Mutating a nanobody against a UspA domain-containing protein

The nanobody covers a largely nonpolar surface where β-strands meet a helix on its target, a UspA domain-containing protein from Thermoleophilia. All structures and binding effects here are computed, not measured.

Target sequence: MSVQRHSRVLIVARRTADSPQLIGAVARRAREGPCNFTLLVPAFPRGFHQVAGPVTPGQRAAERRIAAAVPELSRAAGAEVVAVVGAPEPLVAVRDALDLLGFDEVIVSMLPAHASRWLQLALPRKIRALGVPVTEVVAPGLPAGPLPAA

Starting nanobody: QVQLVESGGGPVEAGGSLRLSCAASGRIPSNLILAWFRQAPGKEREFLSVLLWANGIPSIADSVKGRFTMSRDPAKITVYLQMNGLKPEDTAVYYCAAGRAVDIFSLIADKGYADWGQGTQVTVSS

The predicted pose of the binder on its target:
């Protein structure tokens, strides 16, 4: 029997990576048993053939999301969360991460259905079809309109 | 800026086993990736395995799956390549490489790794 088995948890997120809902889900999962977390941010929008040369705007945007989200997620986890950028198509990014790095479970963080292409394309169901359990987290996006009146 | 030292290579008879070690030191990034590659004479460098240090689960190339395994010593920054059922075609220089987890595509390509060990020779005789 295994006494100290850490579950390897993959977090898949883009615009909701620093949401309170995701932070709460990470804290809850950390309390349920020993685990570690890796944040996967699908890159937006770039070609796969541009591997050399200057950092693209999509890569810079993903790096900024990572920089904003990782400290909060790490505090919630009680341990360092490692982050990686993947393919722009989230199912491809998840499949690559599962194949190359290995994970026991996935948390998918998404906008609500009216705004979430990931939910509209049934991403959580498609990830489950890859053979891993999936926890879905839905968080509102940041407001896009003008600042609130004082 | 990661220094890597491989050890454990040498001559071995076909069917035998070897365990390679790679000790990492220097400025260790929090998103450290460690990998094993090999290069046989006259051939290009071949990806064998990779491990995200924080995660601890290795991925093994299909060509050696079932014979080679990768593992780590959590008490120090050291990874191992256990090689069983060795064949003459496994004769090569074996390299440890270090990089950062920045994107998935860089993990299986030698160009994705900035720091390399000097290599350790494995010679498998008939």
């Amino acid at each position: 029997m295994s006494v100290q088995r850490h579950s390897r948890v993959l977090i898949v997120a883009r615009r909701t990576a620093d949401s309170p809902q995701l932070i709460g889900a990470v804290a809850r999962r950390a309390r349920e048993g020993p685990c570690n977390f890796t944040l996967l941010v699908p890159a937006f929008p770039r070609g796969f053939h541009q591997v050399a040369g200057p950092v693209t705007p999509g890569q810079r945007a993903a790096e900024r999301r990572i920089a904003a989200a990782v400290p909060e997620l790490s505090r919630a986890a009680g341990a360092e969360v490692v982050a990686v950028v993947g393919a722009p198509e989230p199912l491809v990014a998840v499949r690559d991460a599962l194949d190359l790095l290995g994970f026991d479970e996935v948390i998918v963080s998404m906008l609500p259905a009216h705004a979430s292409r990931w939910l509209q394309l049934a991403l959580p169901r498609k990830i489950r079809a890859l053979g891993v359990p999936v926890t879905e987290v839905v968080a509102p996006g940041l407001p896009a309109g003008p600042l609130p009146a004082a | 800026q990661v220094q890597l030292v491989e050890s454990g290579g040498g001559p071995v008879e076909a069917g035998g086993s070897l365990r390679l070690s790679c000790a990492a030191s220097g400025r260790i990034p929090s998103n450290l990736i460690l990998a094993w590659f090999r290069q046989a004479p006259g051939k290009e460098r071949e990806f064998l395995s990779v491990l995200l240090w924080a995660n601890g689960i290795p991925s093994i190339a299909d060509s050696v799956k079932g014979r080679f395994t990768m593992s780590r010593d959590p008490a120090k920054i050291t990874v191992y390549l256990q090689m069983n059922g060795l064949k003459p075609e496994d004769t090569a220089v074996y390299y440890c490489a270090a990089g950062r987890a920045v994107d998935i595509f860089s993990l299986i390509a030698d160009k994705g790794y900035a720091d390399w060990g000097q290599g350790t020779q494995v010679t498998v005789s008939s």

Numbering is sequential along each chain, not by an antibody scheme. At the start, the binder's CDR3 hydrogen-bonds backbone to backbone with target V85 and rests against the target helix around A97 and L100. CDR2 reaches target R8 and V82.

1. What does L52I do in CDR2, where the binder's leucine touches target V82? The mutation is computed to be unfavorable, so the starting design remains the running best. Isoleucine keeps that contact and adds target L101, so the contacts alone do not explain the result.

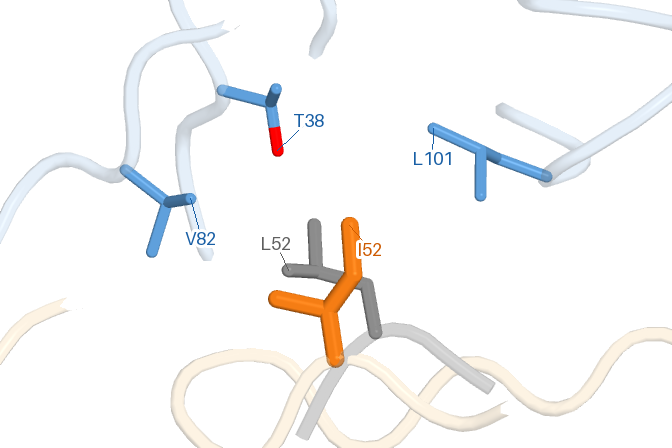
L52I near target T38, V82 and L101, with the old side chain gray, the new one orange and target residues blue. In every panel, a dashed line is a polar contact in that particular model; the description keeps to bonds found in a majority of the models.

2. How does S59P fare, replacing a CDR2 serine that only grazes target L100? Predicted affinity is far higher, and this candidate becomes the running best. Proline lies against target L100, L101 and G102, where the helix ends. Binder D103 gains a hydrogen bond to target Q59, while binder I57 loses its packing against target R8. The nonpolar ring probably suits the leucine patch and may stiffen the binder's backbone.

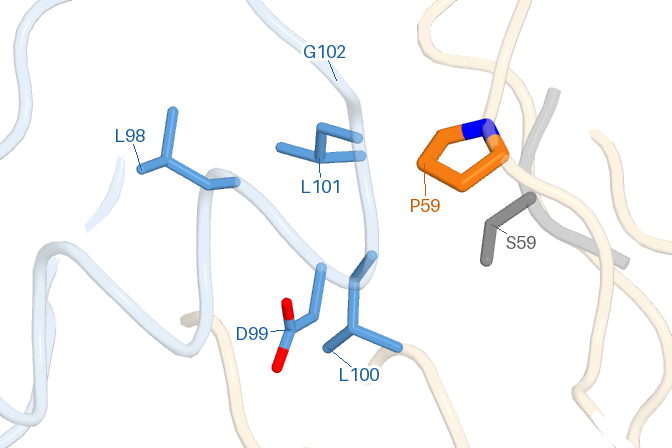
S59P beside target L98, D99, L100, L101 and G102.

3. With that proline in place, what comes of L52I, whose leucine still meets target V82? The candidate is inferior by the score and is dropped. Isoleucine again touches target V82 and L101. Its branch sits closer to the backbone than leucine's and may fit less comfortably.

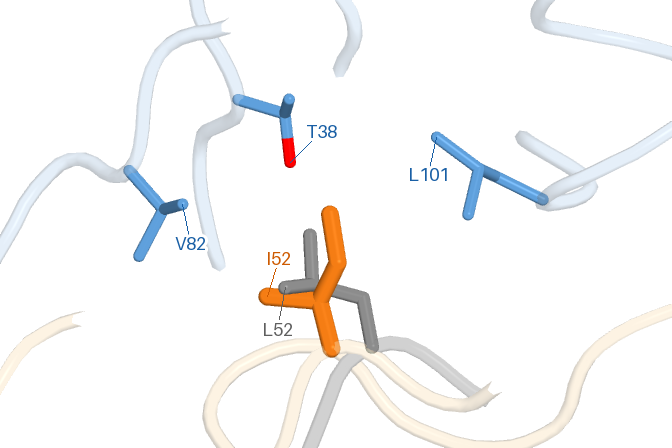
L52I with target T38, V82 and L101.

4. What about I104L/S106R in CDR3, where the isoleucine contacts target V84, D96 and A97 and the serine has no lasting partner? The pair is predicted to stabilize the complex, and both mutations join the running best. Leucine keeps those contacts and the backbone bond to target V85, and also reaches target L40 and G86. Binder N55 gains hydrogen bonds to target N36 and L101, and binder P58 now meets that same leucine. The arginine finds no steady partner, so fuller packing between strands and helix is the likelier cause, though neither mutation is tested alone.

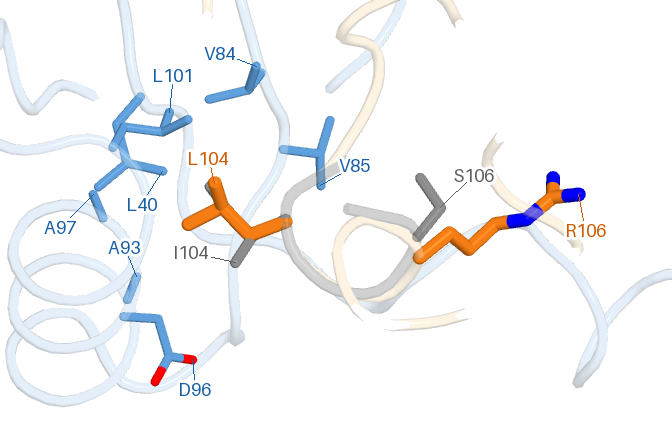
I104L/S106R with target L40, V84, V85, A93, D96, A97 and L101.

5. What follows from A54L/N55L in CDR2? The alanine brushes target N36 and V82, while the asparagine touches target R8 and F103 and hydrogen-bonds to target N36, L101 and G102. The pair is predicted to be very harmful and is discarded. Binder L54 meets target E80 and V82, and binder L55 keeps the asparagine's packing partners but none of its hydrogen bonds. That loss may outweigh the added nonpolar contact, although this candidate cannot separate the two mutations.

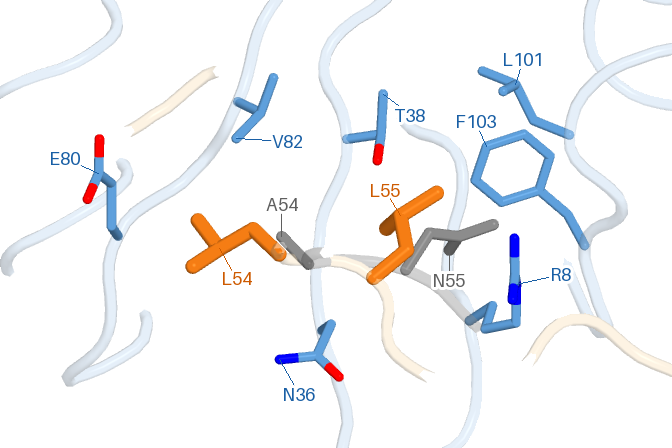
A54L/N55L among target R8, N36, T38, E80, V82, L101 and F103.

6. How does the complex respond to G56D, at a CDR2 glycine in faint contact with target R8 and L101? Predicted affinity is lower, so glycine stays. Aspartate reaches target R5, but binder N55 loses its hydrogen bonds to target N36, L101 and G102. Glycine may permit a turn that holds the neighboring asparagine in place.

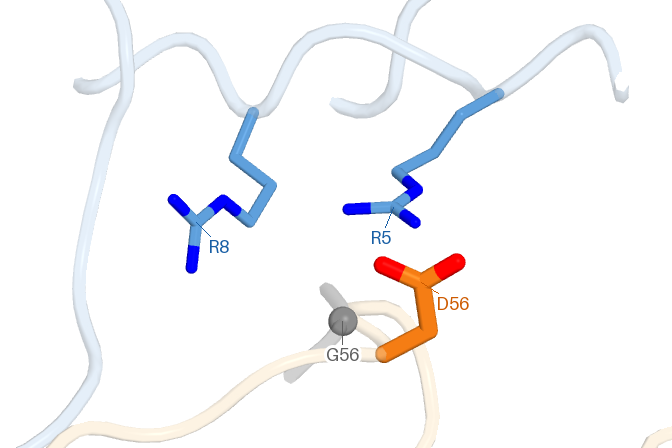
G56D near target R5 and R8.

7. What happens with the reversal P59S, now that the proline lies against target L101 and G102? It is predicted to destabilize the complex, and proline is retained. Serine touches target L100 and hydrogen-bonds to the backbone of target D99. However, binder F47 parts from target L100, and binder N55 loses its bond to target N36 and its contact with target F103. The new polar bond apparently cannot replace the ring's fit.

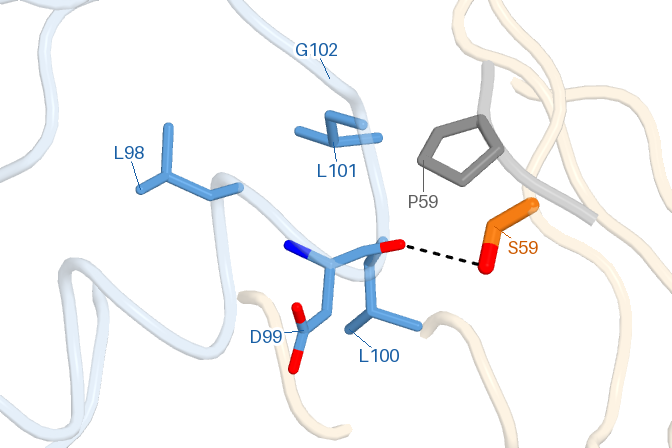
P59S beside target L98, D99, L100, L101 and G102.

8. What is the effect of L52I/L104I? Binder L52 now touches target V82 and L101, while binder L104 sits among target L40, V84, G86, D96 and A97. By the score, this candidate is far inferior to the running best. Binder I52 keeps the same partners, but binder I104 retains only target V84, A97 and the backbone bond to V85. Binder N55 also loses its bonds to target L101 and G102. Thinner CDR3 packing plausibly adds to the cost already seen for L52I.

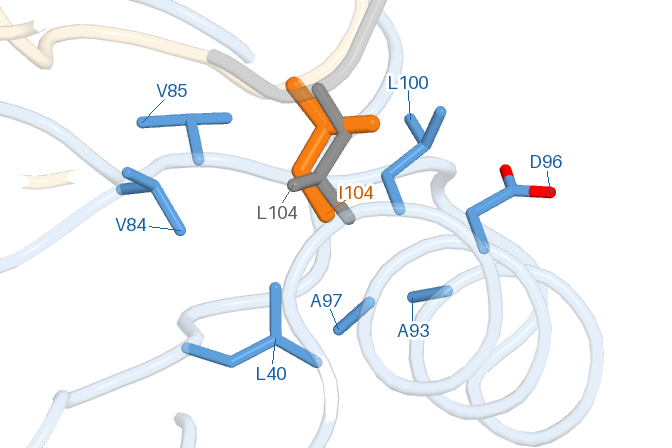
L104I with target L40, V84, V85, A93, D96, A97 and L100.

9. Where does P58T/L107K lead, given that the CDR2 proline touches target L101 and the CDR3 leucine touches target L100 and L101? The pair is computed to be strongly unfavorable and is set aside. The candidate cannot be placed reliably on the target, so its contacts are unknown. A charge against nonpolar leucines, a looser CDR2, or both could be responsible.

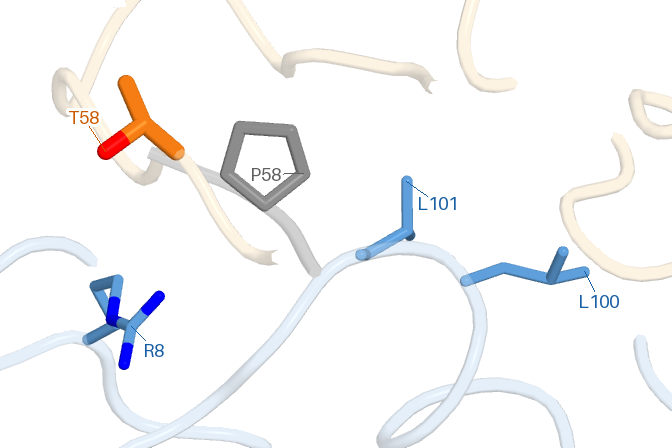
P58T, with the variant laid onto the earlier design's pose, near target R8, L100 and L101.

10. What does I57G change, at a CDR2 residue whose backbone hydrogen-bonds to target R8? Predicted affinity is about the same, and the running best keeps its isoleucine. Glycine hardly reaches target R8, but the backbone of binder P58 takes up the bond while that proline leaves target L101. The isoleucine side chain seems to contribute little.

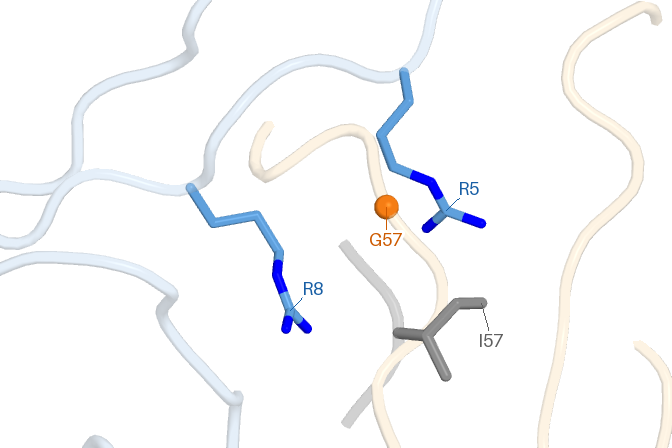
I57G, with the old binder laid onto the new pose, near target R5 and R8.

11. How does L52I/N55L compare, replacing the leucine against target V82 and L101 and the asparagine bonded to target N36, L101 and G102? It is predicted to destabilize the complex greatly and is not kept. Binder I52 holds the same partners, while binder L55 touches target N36 and bonds through its backbone to target R8. Binder F105 slips off target G86 and A87. Losing the asparagine's bonds probably compounds the cost of isoleucine.

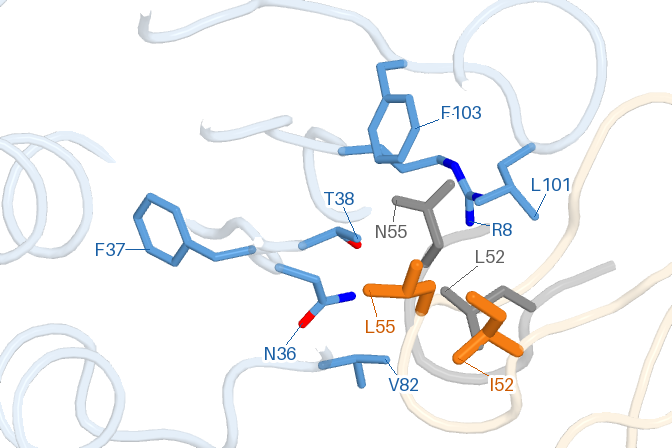
L52I/N55L among target R8, N36, F37, T38, V82, L101 and F103.

12. And N55L/D110N, which replaces that same hydrogen-bonding asparagine along with a CDR3 aspartate that has no regular target partner? Predicted affinity is much lower, and neither mutation is carried forward. Binder L55 contacts target R8, N36 and F103, with a backbone bond to the arginine, while binder N110 stays unengaged. CDR3 loses packing against target V85, G86 and L101, which suggests a disturbance across both loops that either mutation might cause.

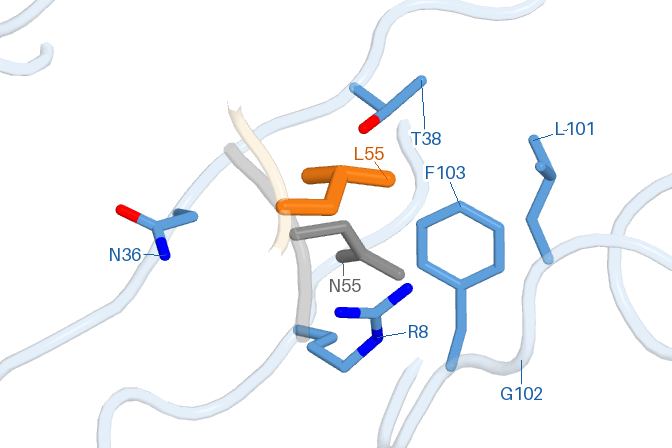
N55L with target R8, N36, T38, L101, G102 and F103.

13. What does L52I do alone in the present running best, where the leucine bridges target V82 and L101? It is predicted to be harmful, so leucine remains. Isoleucine keeps both partners, but binder N55 trades its bonds to target N36, L101 and G102 for a bond to target T38. As in the earlier backgrounds, branching near the backbone may suit the loop poorly, here shifting the asparagine.

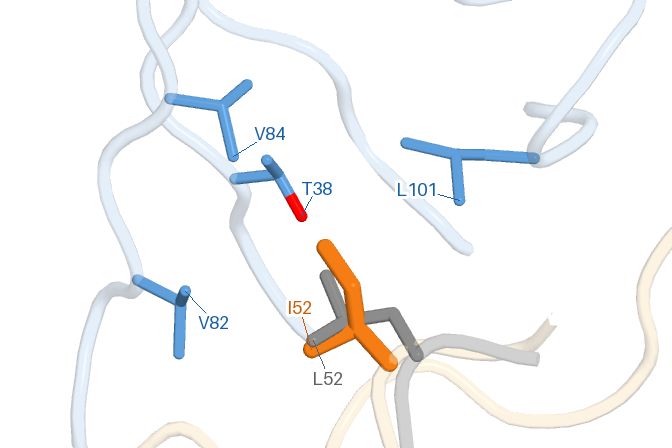
L52I near target T38, V82, V84 and L101.

14. What results from L52I/A54L, changing that bridging leucine and the alanine that skims target N36 and V82? The candidate is inferior by the score, and the running best stands. Binder I52 keeps its partners, and binder L54 meets target E80 and V82 and bonds through its backbone to target N36. Binder N55, however, loses its bonds to target N36 and L101. The extra contact apparently fails to offset L52I.

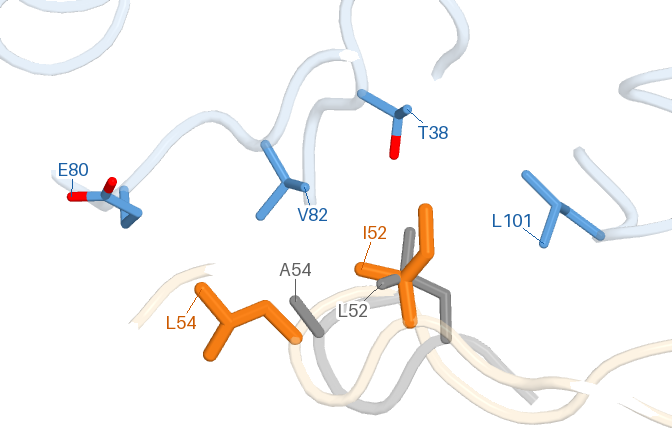
L52I/A54L beside target T38, E80, V82 and L101.

15. How does N55L fare by itself, removing the amide that bonds to the backbone of target L101 and G102? It is computed to be unfavorable and is not adopted. Leucine touches target R8, N36 and F103, and its backbone bonds to the first two, but its side chain cannot hydrogen-bond to the helix end. This likely explains part of the larger setbacks in the pairs containing N55L.

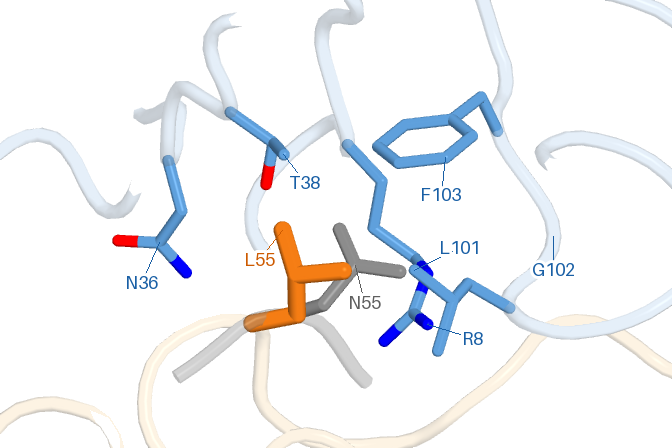
N55L among target R8, N36, T38, L101, G102 and F103.

The best design overall is candidate 4, carrying S59P/I104L/S106R. Its predicted affinity is far higher than that of the starting design, and its interface is modelled with confidence.

Final nanobody: QVQLVESGGGPVEAGGSLRLSCAASGRIPSNLILAWFRQAPGKEREFLSVLLWANGIPPIADSVKGRFTMSRDPAKITVYLQMNGLKPEDTAVYYCAAGRAVDLFRLIADKGYADWGQGTQVTVSS

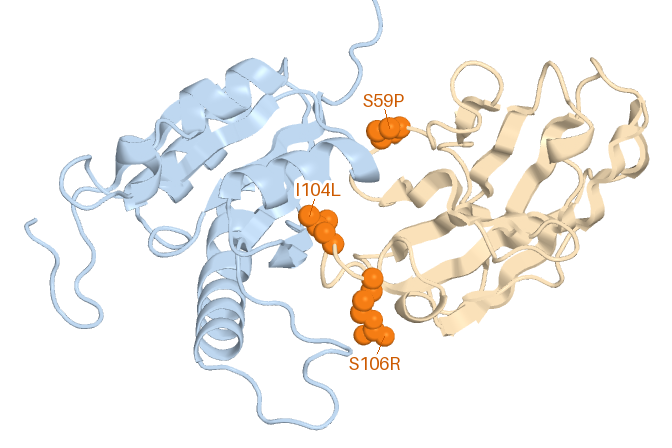
The whole final complex, with the target pale blue, the binder pale orange and the side chains changed by S59P/I104L/S106R as orange spheres.

Against this target, the predictions favor nonpolar cover for the helix and hydrogen bonds to exposed backbone. In CDR3, binder V102 and L104 pair with the backbone of target V85, and leucine at 104 appears to fill the space between strands and helix better than isoleucine, though it is only changed alongside other mutations. Binder F47, V50, P58 and L107 cover target L100 and L101. In CDR2, the predictions favor proline at 59 against the helix end, leucine at 52 across target V82 and L101, asparagine at 55 to bond with the target backbone, and glycine at 56, while the side chain at 57 seems dispensable.

They disfavor isoleucine at binder position 52, leucine at 55, aspartate at 56, serine at 59 and the pair P58T/L107K. Added contact is not expected to help when it costs the hydrogen bonds of binder N55.